# Designing a minibinder against a DUF1579 protein

The target is a DUF1579 domain-containing protein from Pseudomonadota. Its binding site is made mostly of β-strands, edged by loops, and mixes aromatic and aliphatic side chains with polar ones. The binder is a helical protein of 69 residues.

Target sequence: MKYPARRLAVALFAIACLSTPAAAQDPARMSFCAYQPRLDDLIGEYTMTVGPSRLSSGGTTIPMPDLQTYRATLALIDGVLVMFTDGAPPVDLHPVGSEEQNWFGRDNVAGIPVLSTDDMETVMDCDVNSLVRLMGTGIGTSQEGQQFEFTVRLFAVADGSLVGGNFWTSGGMTMRQRLVFAKTGG

Starting binder: DFLKEIEKFLEENLDETEEEIIEKVVEKVQEYLKKNPINFFELFMLLYKVIKLLEEAFKYIRKRKKKKK

The predicted pose of the binder on its target:
């Protein structure tokens, strides 16, 4: 009585193989945007690379191609993902809803490294609004008492990898800096 | 001290184009950052102060061009 179980197993395997090609009809799109981590999957130590940057004030726009690297820690504290960097206030990172479009901005300047939703969609070749997206905001104060607002916006793009931007505003100045987080220990 | 260096450079180079001034200031900032490790907030504050100095210099340059017309 061996043939019914073996024949059924072969038939079920053949059906599974046929279903797999249909599910892979858009593998690049599904592969990049299928990554959906929980917040506790993001915990760890990272190298945070800051830059390139674009600075704008009073009709003046300045590209800053320089890259600077810092340590950053993502920790889950009372259910909230918190970003720690040396010399900066901690930032509570909150998930962003799928209805937020142009969340990252679309201000492209020819010849300057660009931090936009369009650039991310080009690299990812998928709808980046479907990625796990995190946002945190704060107000910093200089030694001279000047206040500035900053916003961190991050996409979880792969295991141990987040990409996004840091956005500063103060006194009519805006600054956008690309952020790349790479988990350390590799 | 570095910001005073930028101020002096701007005062001495007001006859150049804004694009040329920007390129040279960006180079000076890059050289400074290679020699002077600073934290994340210090980086922001440096860049903020640099663009404010450029903004003031460019207001002066643009004002001079309007008077000549």
């Amino acid at each position: 009585m061996k043939y019914p179980a073996r024949r059924l197993a072969v038939a079920l395997f053949a059906i599974a193989c046929l279903s797999t090609p249909a599910a892979a009809q858009d593998p690049a799109r599904m592969s990049f945007c299928a990554y959906q981590p929980r917040l506790d999957d993001l915990i760890g130590e990272y190298t945070m690379t800051v830059g390139p940057s674009r600075l704008s004030s009073g009709g003046t726009t300045i590209p800053m191609p320089d890259l600077q690297t810092y340590r950053a820690t993502l920790a889950l504290i009372d259910g909230v993902l918190v970003m720690f960097t040396d010399g900066a206030p901690p930032v509570d990172l909150h998930p962003v809803g799928s209805e937020e479009q142009n969340w990252f901005g679309r201000d492209n300047v020819a010849g300057i490294p660009v931090l936009s939703t369009d650039d991310m969609e080009t690299v990812m070749d998928c709808d980046v609004n479907s990625l796990v997206r995190l946002m945190g905001t704060g107000i910093g104060t200089s030694q001279e008492g000047q206040q500035f607002e900053f916003t961190v916006r991050l996409f979880a793009v792969a295991d141990g990898s987040l990409v996004g931007g840091n956005f500063w505003t103060s006194g009519g100045m805006t600054m956008r800096q690309r952020l790349v987080f790479a988990k350390t220990g590799g | 001290d570095f910001l005073k260096e930028i101020e002096k450079f701007l005062e001495e180079n007001l006859d150049e184009t804004e694009e040329e001034i920007i390129e040279k200031v960006v180079e000076k900032v890059q050289e400074y950052l290679k020699k002077n490790p600073i934290n994340f907030f210090e980086l922001f504050m440096l860049l903020y102060k640099v663009i404010k100095l450029l903004e003031e210099a460019f207001k002066y340059i643009r004002k001079r061009k309007k008077k000549k017309k």

Every structure and every effect on binding described here is computed rather than measured. Each mutant carries one substitution and is compared with the baseline, the best design so far.

## Helix 3 and the loop before it

Is it worth changing the binder's glutamate 55 to aspartate? Probably not, since binding is predicted to fall. Glu55, in helix 3, rests against the target's Ser57 and hydrogen bonds to it and to the backbone of Gly58. Aspartate keeps the charge and the Ser57 contacts but loses Gly58, perhaps because it is one carbon shorter. The starting design remains the baseline.

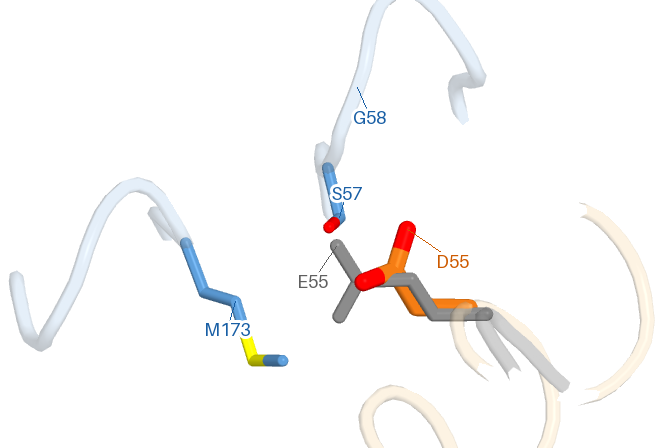
Glutamate 55 to aspartate near the target's Ser57, Gly58 and Met173, with the old side chain gray, the new one orange and target residues blue. Here and below, any dashes link polar atoms that lie close in one sampled model; the text follows the consensus of the predictions, so the two can differ.

Does changing methionine 45 to aspartate raise affinity? No, predicted affinity drops sharply. The binder's Met45, also in helix 3, lies against the target's Ser142 and Phe148, whereas aspartate only grazes Ser142. A short, charged side chain is probably a poor cover for an aromatic ring, and the mutant is dropped.

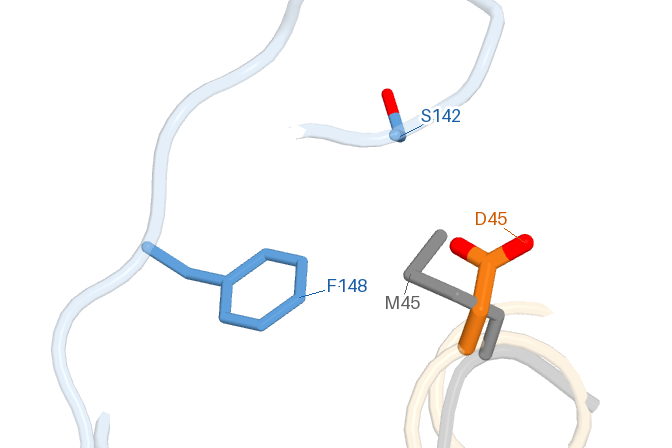
Methionine 45 to aspartate, with the target's Ser142 and Phe148.

Is asparagine 39 to alanine likely to harm binding? Yes, the predicted harm is large. The binder's Asn39 sits in the loop just before helix 3 and touches the target's Gly87. The mutant cannot be placed reliably on the target, so its contacts offer no explanation. Asparagine often caps the start of a helix, and losing such a cap is one possibility. Asn39 stays.

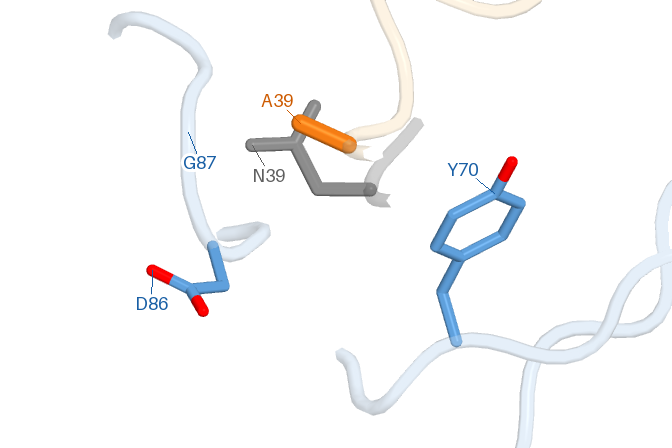
Asparagine 39 to alanine, with the target's Tyr70, Asp86 and Gly87.

How does the phenylalanine 58 to leucine mutant stack up against the baseline? It falls behind in predicted binding. Late in helix 3, the binder's Phe58 leans on the target's Thr60, which leucine scarcely reaches. The larger ring seems to bridge the gap better, and it is retained.

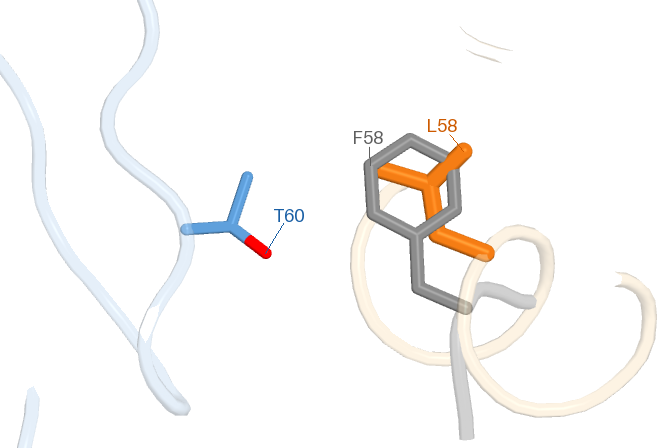
Phenylalanine 58 to leucine, with the target's Thr60.

Does lysine 52 to histidine leave binding unchanged? No, computed binding goes down a long way. From helix 3, the binder's Lys52 hydrogen bonds to the target's Ser57 and the backbone of Gly171. Histidine, shorter and usually uncharged, makes no lasting contact, and the binder's Glu55 also loses its bond to the target's Gly58. The substitution is discarded.

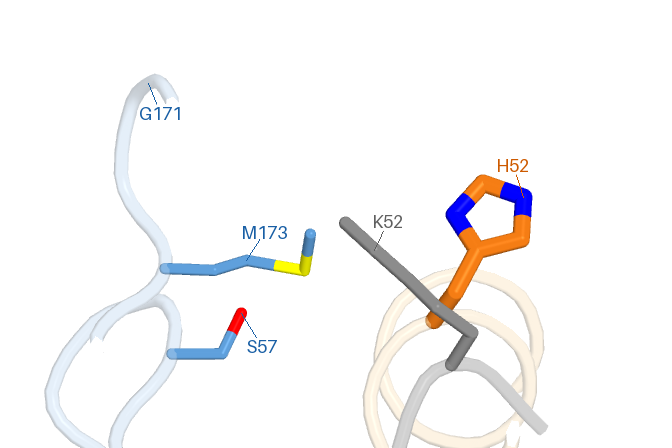
Lysine 52 to histidine, with the target's Ser57, Gly171 and Met173.

Is phenylalanine 41 to lysine predicted to strengthen or weaken binding? It is predicted to weaken it greatly. Near the start of helix 3, the binder's Phe41 meets the target's Trp168. Lysine gives up that aromatic pairing and merely brushes Gly87, Thr141 and Phe148. The backbone hydrogen bond between the binder's Ile38 and the target's Tyr70 also disappears. A charge probably fits badly beside these rings, and the baseline stands.

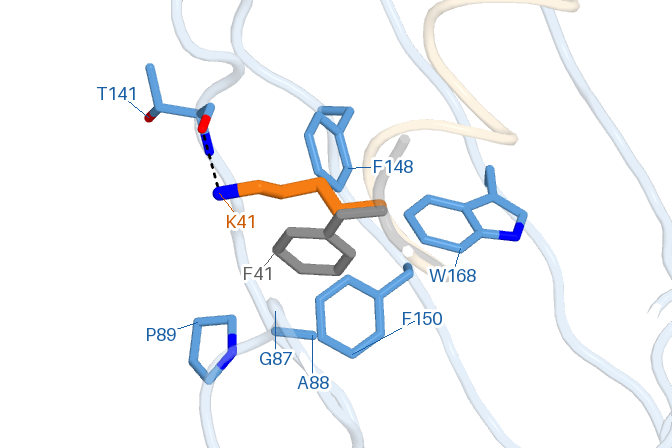
Phenylalanine 41 to lysine, with target residues including Gly87, Thr141, Phe148 and Trp168.

## Helix 2 and the start of helix 3

Would leucine 33 to aspartate be worthwhile? Probably not, as a steep fall in binding is expected. The binder's Leu33, in helix 2, rests against the target's Asp66. No trustworthy model of the mutant complex emerges, so the cause is uncertain. Repulsion between the aspartates is plausible, as is a less stable helix. Leucine stays.

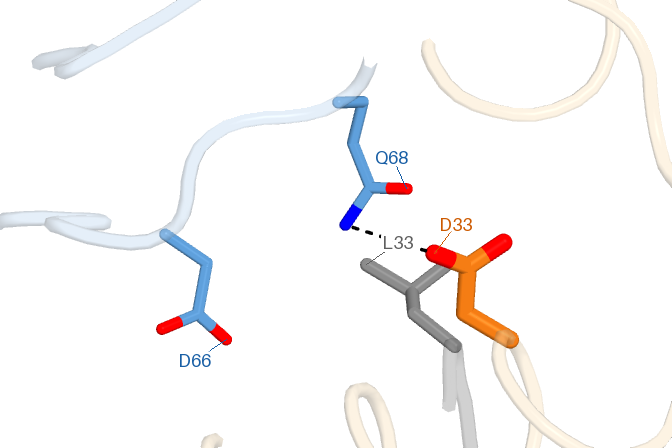
Leucine 33 to aspartate, with the target's Asp66 and Gln68.

Does phenylalanine 41 to serine bring a gain in affinity? No, it lowers predicted affinity, though less than lysine does. The binder's Ser41 loses the target's Trp168, but hydrogen bonds to the backbone of Gly87 and touches Ala88. These new contacts may partly repay the loss of the ring, but not enough for the mutant to be kept.

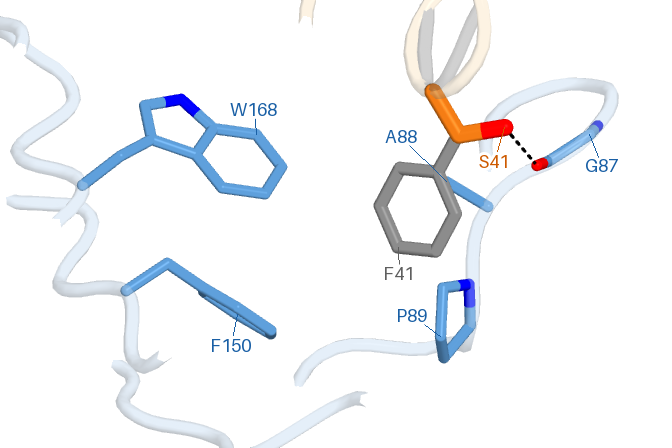
Phenylalanine 41 to serine, with target residues including Gly87, Ala88 and Trp168.

Is isoleucine 22 to leucine likely to be harmful? Yes, and severely so in the prediction. Both side chains touch the target's Ile62 from helix 2, so the visible changes lie elsewhere. The binder's Leu33, Phe44 and Leu47 lose the target's Asp66, Met173 and Met64 respectively, although binder Asn39 gains target Asp86. Moving a branch in the side chain may shift how the helices sit. Isoleucine is retained.

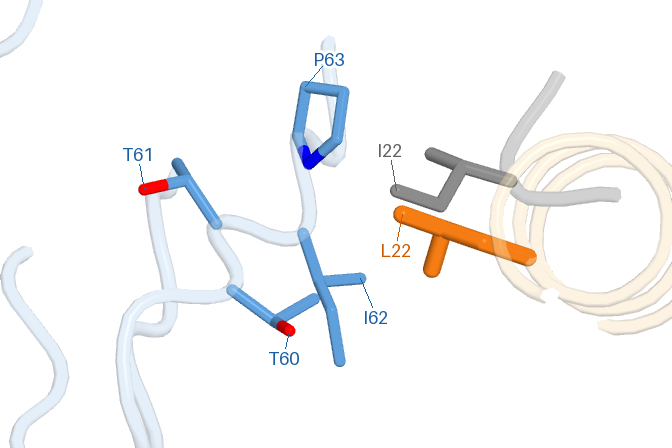
Isoleucine 22 to leucine, with the target's Thr60, Thr61, Ile62 and Pro63.

## Polar side chains on helix 3

Where does the lysine 52 to arginine mutant stand against the baseline? Its predicted binding is behind. Arginine keeps the positive charge but lies against the target's Met173 instead of bonding to Ser57 and Gly171. The binder's Phe40 and Phe41 also lose the target's Trp168, though binder Tyr48 picks it up. Together with the histidine result, this suggests that lysine's slender shape matters as well as its charge. Lys52 stays.

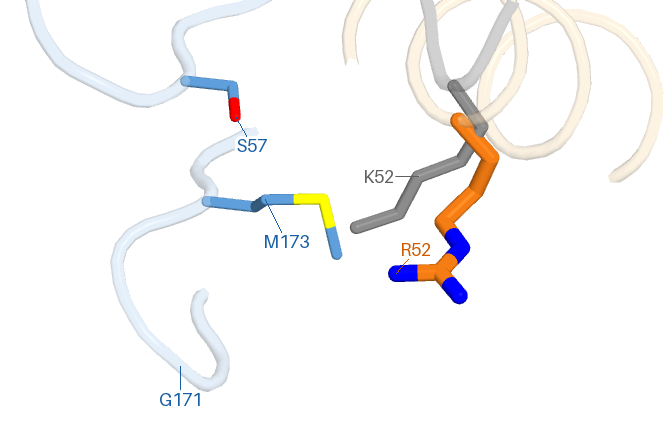
Lysine 52 to arginine, with the target's Ser57, Gly171 and Met173.

Is binding unaffected by glutamate 55 to leucine? No, it is predicted to go down markedly. Leucine finds the target's Thr60 and Ile62, but its side chain cannot hydrogen bond to Ser57 or Gly58. The bond between binder Ile38 and target Tyr70 goes too. Aspartate keeps the Ser57 bond and costs less, so this edge of the site appears to favor a polar partner. Glutamate remains.

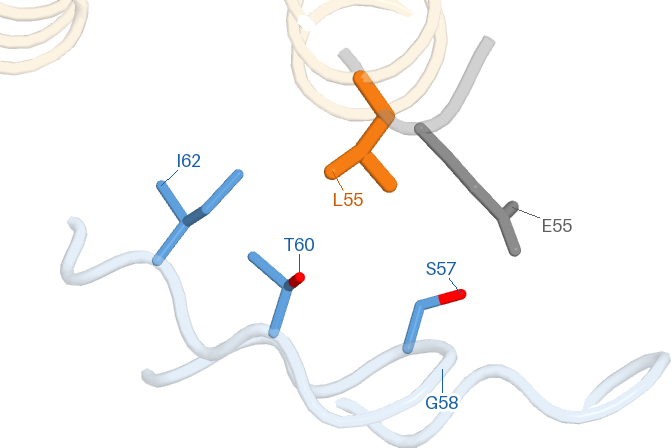
Glutamate 55 to leucine, with the target's Ser57, Gly58, Thr60 and Ile62.

## Nonpolar side chains on helix 3

Should methionine 45 to isoleucine strengthen or weaken binding? The prediction is that it weakens it. Isoleucine still touches the target's Ser142 and Phe148, but the binder's Tyr48, a turn along the helix, loses its hydrogen bond to the target's Gln146. A branched side chain may fit less easily here than flexible methionine, which is kept.

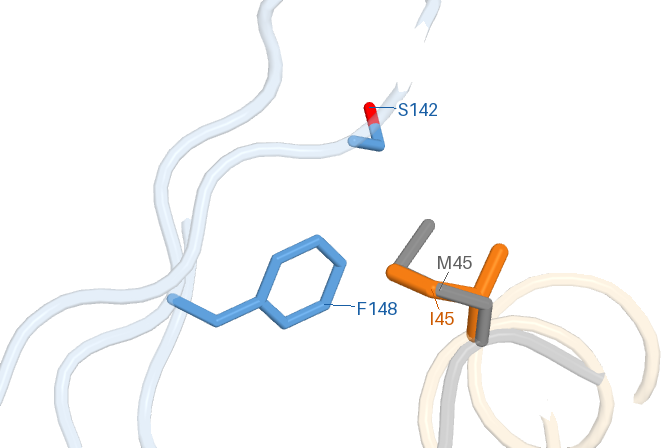
Methionine 45 to isoleucine, with the target's Ser142 and Phe148.

Is methionine 45 to tryptophan worth making? Probably not, because modelled binding declines. Tryptophan keeps the target's Ser142 and Phe148 and also reaches Glu144. Farther off, the binder's Ile22 loses the target's Ile62, and binder Glu55 loses its bond to target Gly58. The bulky ring may nudge the whole binder out of position, and the baseline is unchanged.

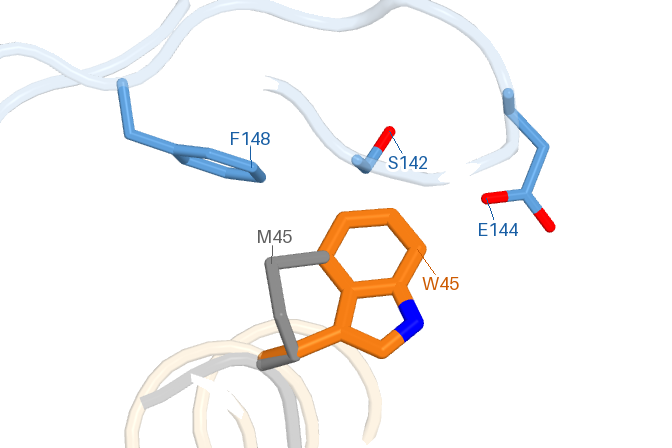
Methionine 45 to tryptophan, with the target's Ser142, Glu144 and Phe148.

Does leucine 54 to valine increase affinity? Yes, predicted affinity improves. Both side chains touch the target's Ile62. With valine, the binder's Leu47 gains the target's Leu55 and binder Asn39 gains target Asp86, while binder Phe40 loses target Trp168. The smaller nonpolar side chain may let helix 3 settle more comfortably against the strands. This mutant becomes the baseline.

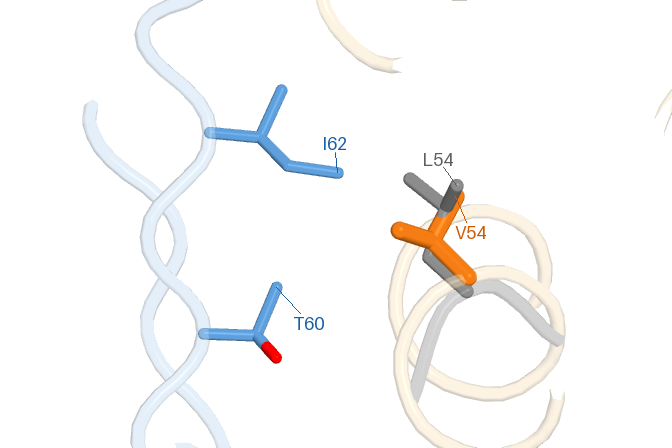
Leucine 54 to valine, with the target's Thr60 and Ile62.

Is isoleucine 51 to leucine likely to hurt binding? No, it is predicted to help. Either side chain nestles among the target's Leu55, Ser56, Ser57 and Ile62, and the binder's Lys52 even loses its hydrogen bond to the target's Ser57. The contacts therefore do not explain the gain, though leucine may fit better and generally favors a helix. Leu51 joins Val54 in the new baseline.

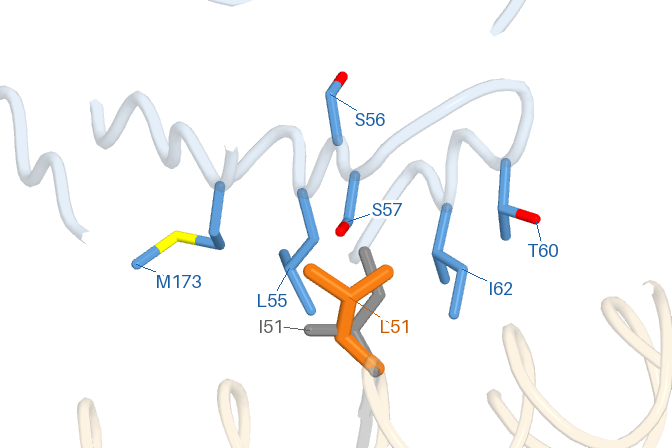
Isoleucine 51 to leucine, with target residues including Leu55, Ser56, Ser57 and Ile62.

How does the phenylalanine 41 to leucine mutant compare with this baseline? It lands far behind in predicted binding. The binder's Phe41 now touches the target's Gly140, Thr141 and Trp168, and leucine keeps only Gly140. Binder Ile22 also loses target Ile62. Like lysine and serine, leucine misses the tryptophan, suggesting that the ring supplies more than hydrophobicity. Phenylalanine stays.

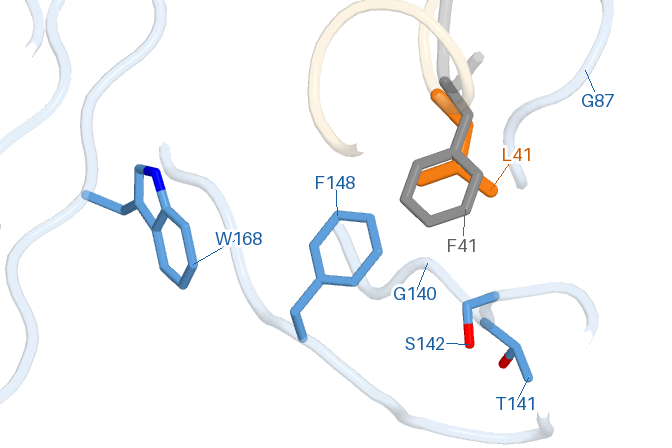
Phenylalanine 41 to leucine, with target residues including Gly140, Thr141 and Trp168.

Does methionine 45 to phenylalanine leave binding as it is? No, computed binding goes down. The ring keeps the target's Ser142 and Phe148 and adds Gly140 and Thr141. The binder's Phe41 also gains the target's Pro89, and binder Lys49 forms a salt bridge with target Glu144. These additions do not account for the decline, but every replacement tried here trails methionine, perhaps for want of its slim, flexible shape. The mutant is set aside.

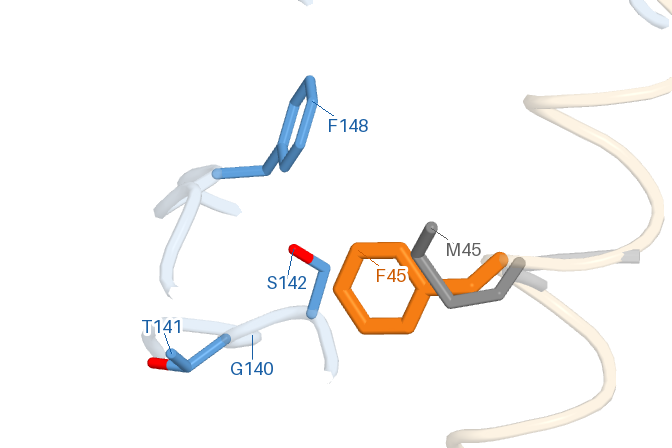
Methionine 45 to phenylalanine, with the target's Gly140, Thr141, Ser142 and Phe148.

## The whole interface

The best design combines leucine 54 to valine with isoleucine 51 to leucine. It is predicted to bind far better than the starting design, and its interface is modelled with confidence.

Final binder: DFLKEIEKFLEENLDETEEEIIEKVVEKVQEYLKKNPINFFELFMLLYKVLKLVEEAFKYIRKRKKKKK

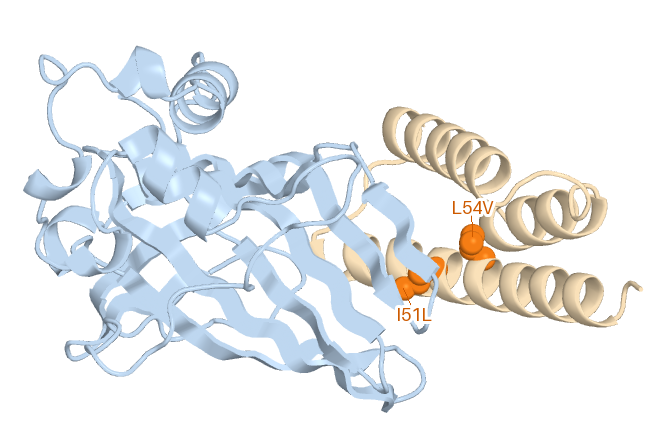
The final complex, with the target pale blue, the binder pale orange and the side chains that differ from the start as orange spheres.

The predictions favor a binder whose helix 3 lays nonpolar side chains across the target's strands. The binder's Phe40, Phe44, Leu47 and Tyr48, none of them varied here, together cover a patch that includes the target's Tyr70, Phe148, Trp168, Met173 and Met175. Beside them, binder position 41 does best with an aromatic ring against the target's Trp168, and position 45 with methionine against the target's Phe148.

Around the target's Ile62, shape appears decisive, with the binder's Ile22, Leu51 and Val54 each preferred to a close chemical relative. At the edges, the models favor binder Glu55 bonding to target Ser57 and binder Phe58 reaching target Thr60. They also favor keeping the binder's Leu33, Asn39 and Lys52, although Lys52 has no steady target contact in the final model.

The predictions argue against charge at binder positions 33, 41 and 45, a nonpolar residue at 55, and branching or extra bulk at 45. Touching more of this target does not by itself improve predicted binding.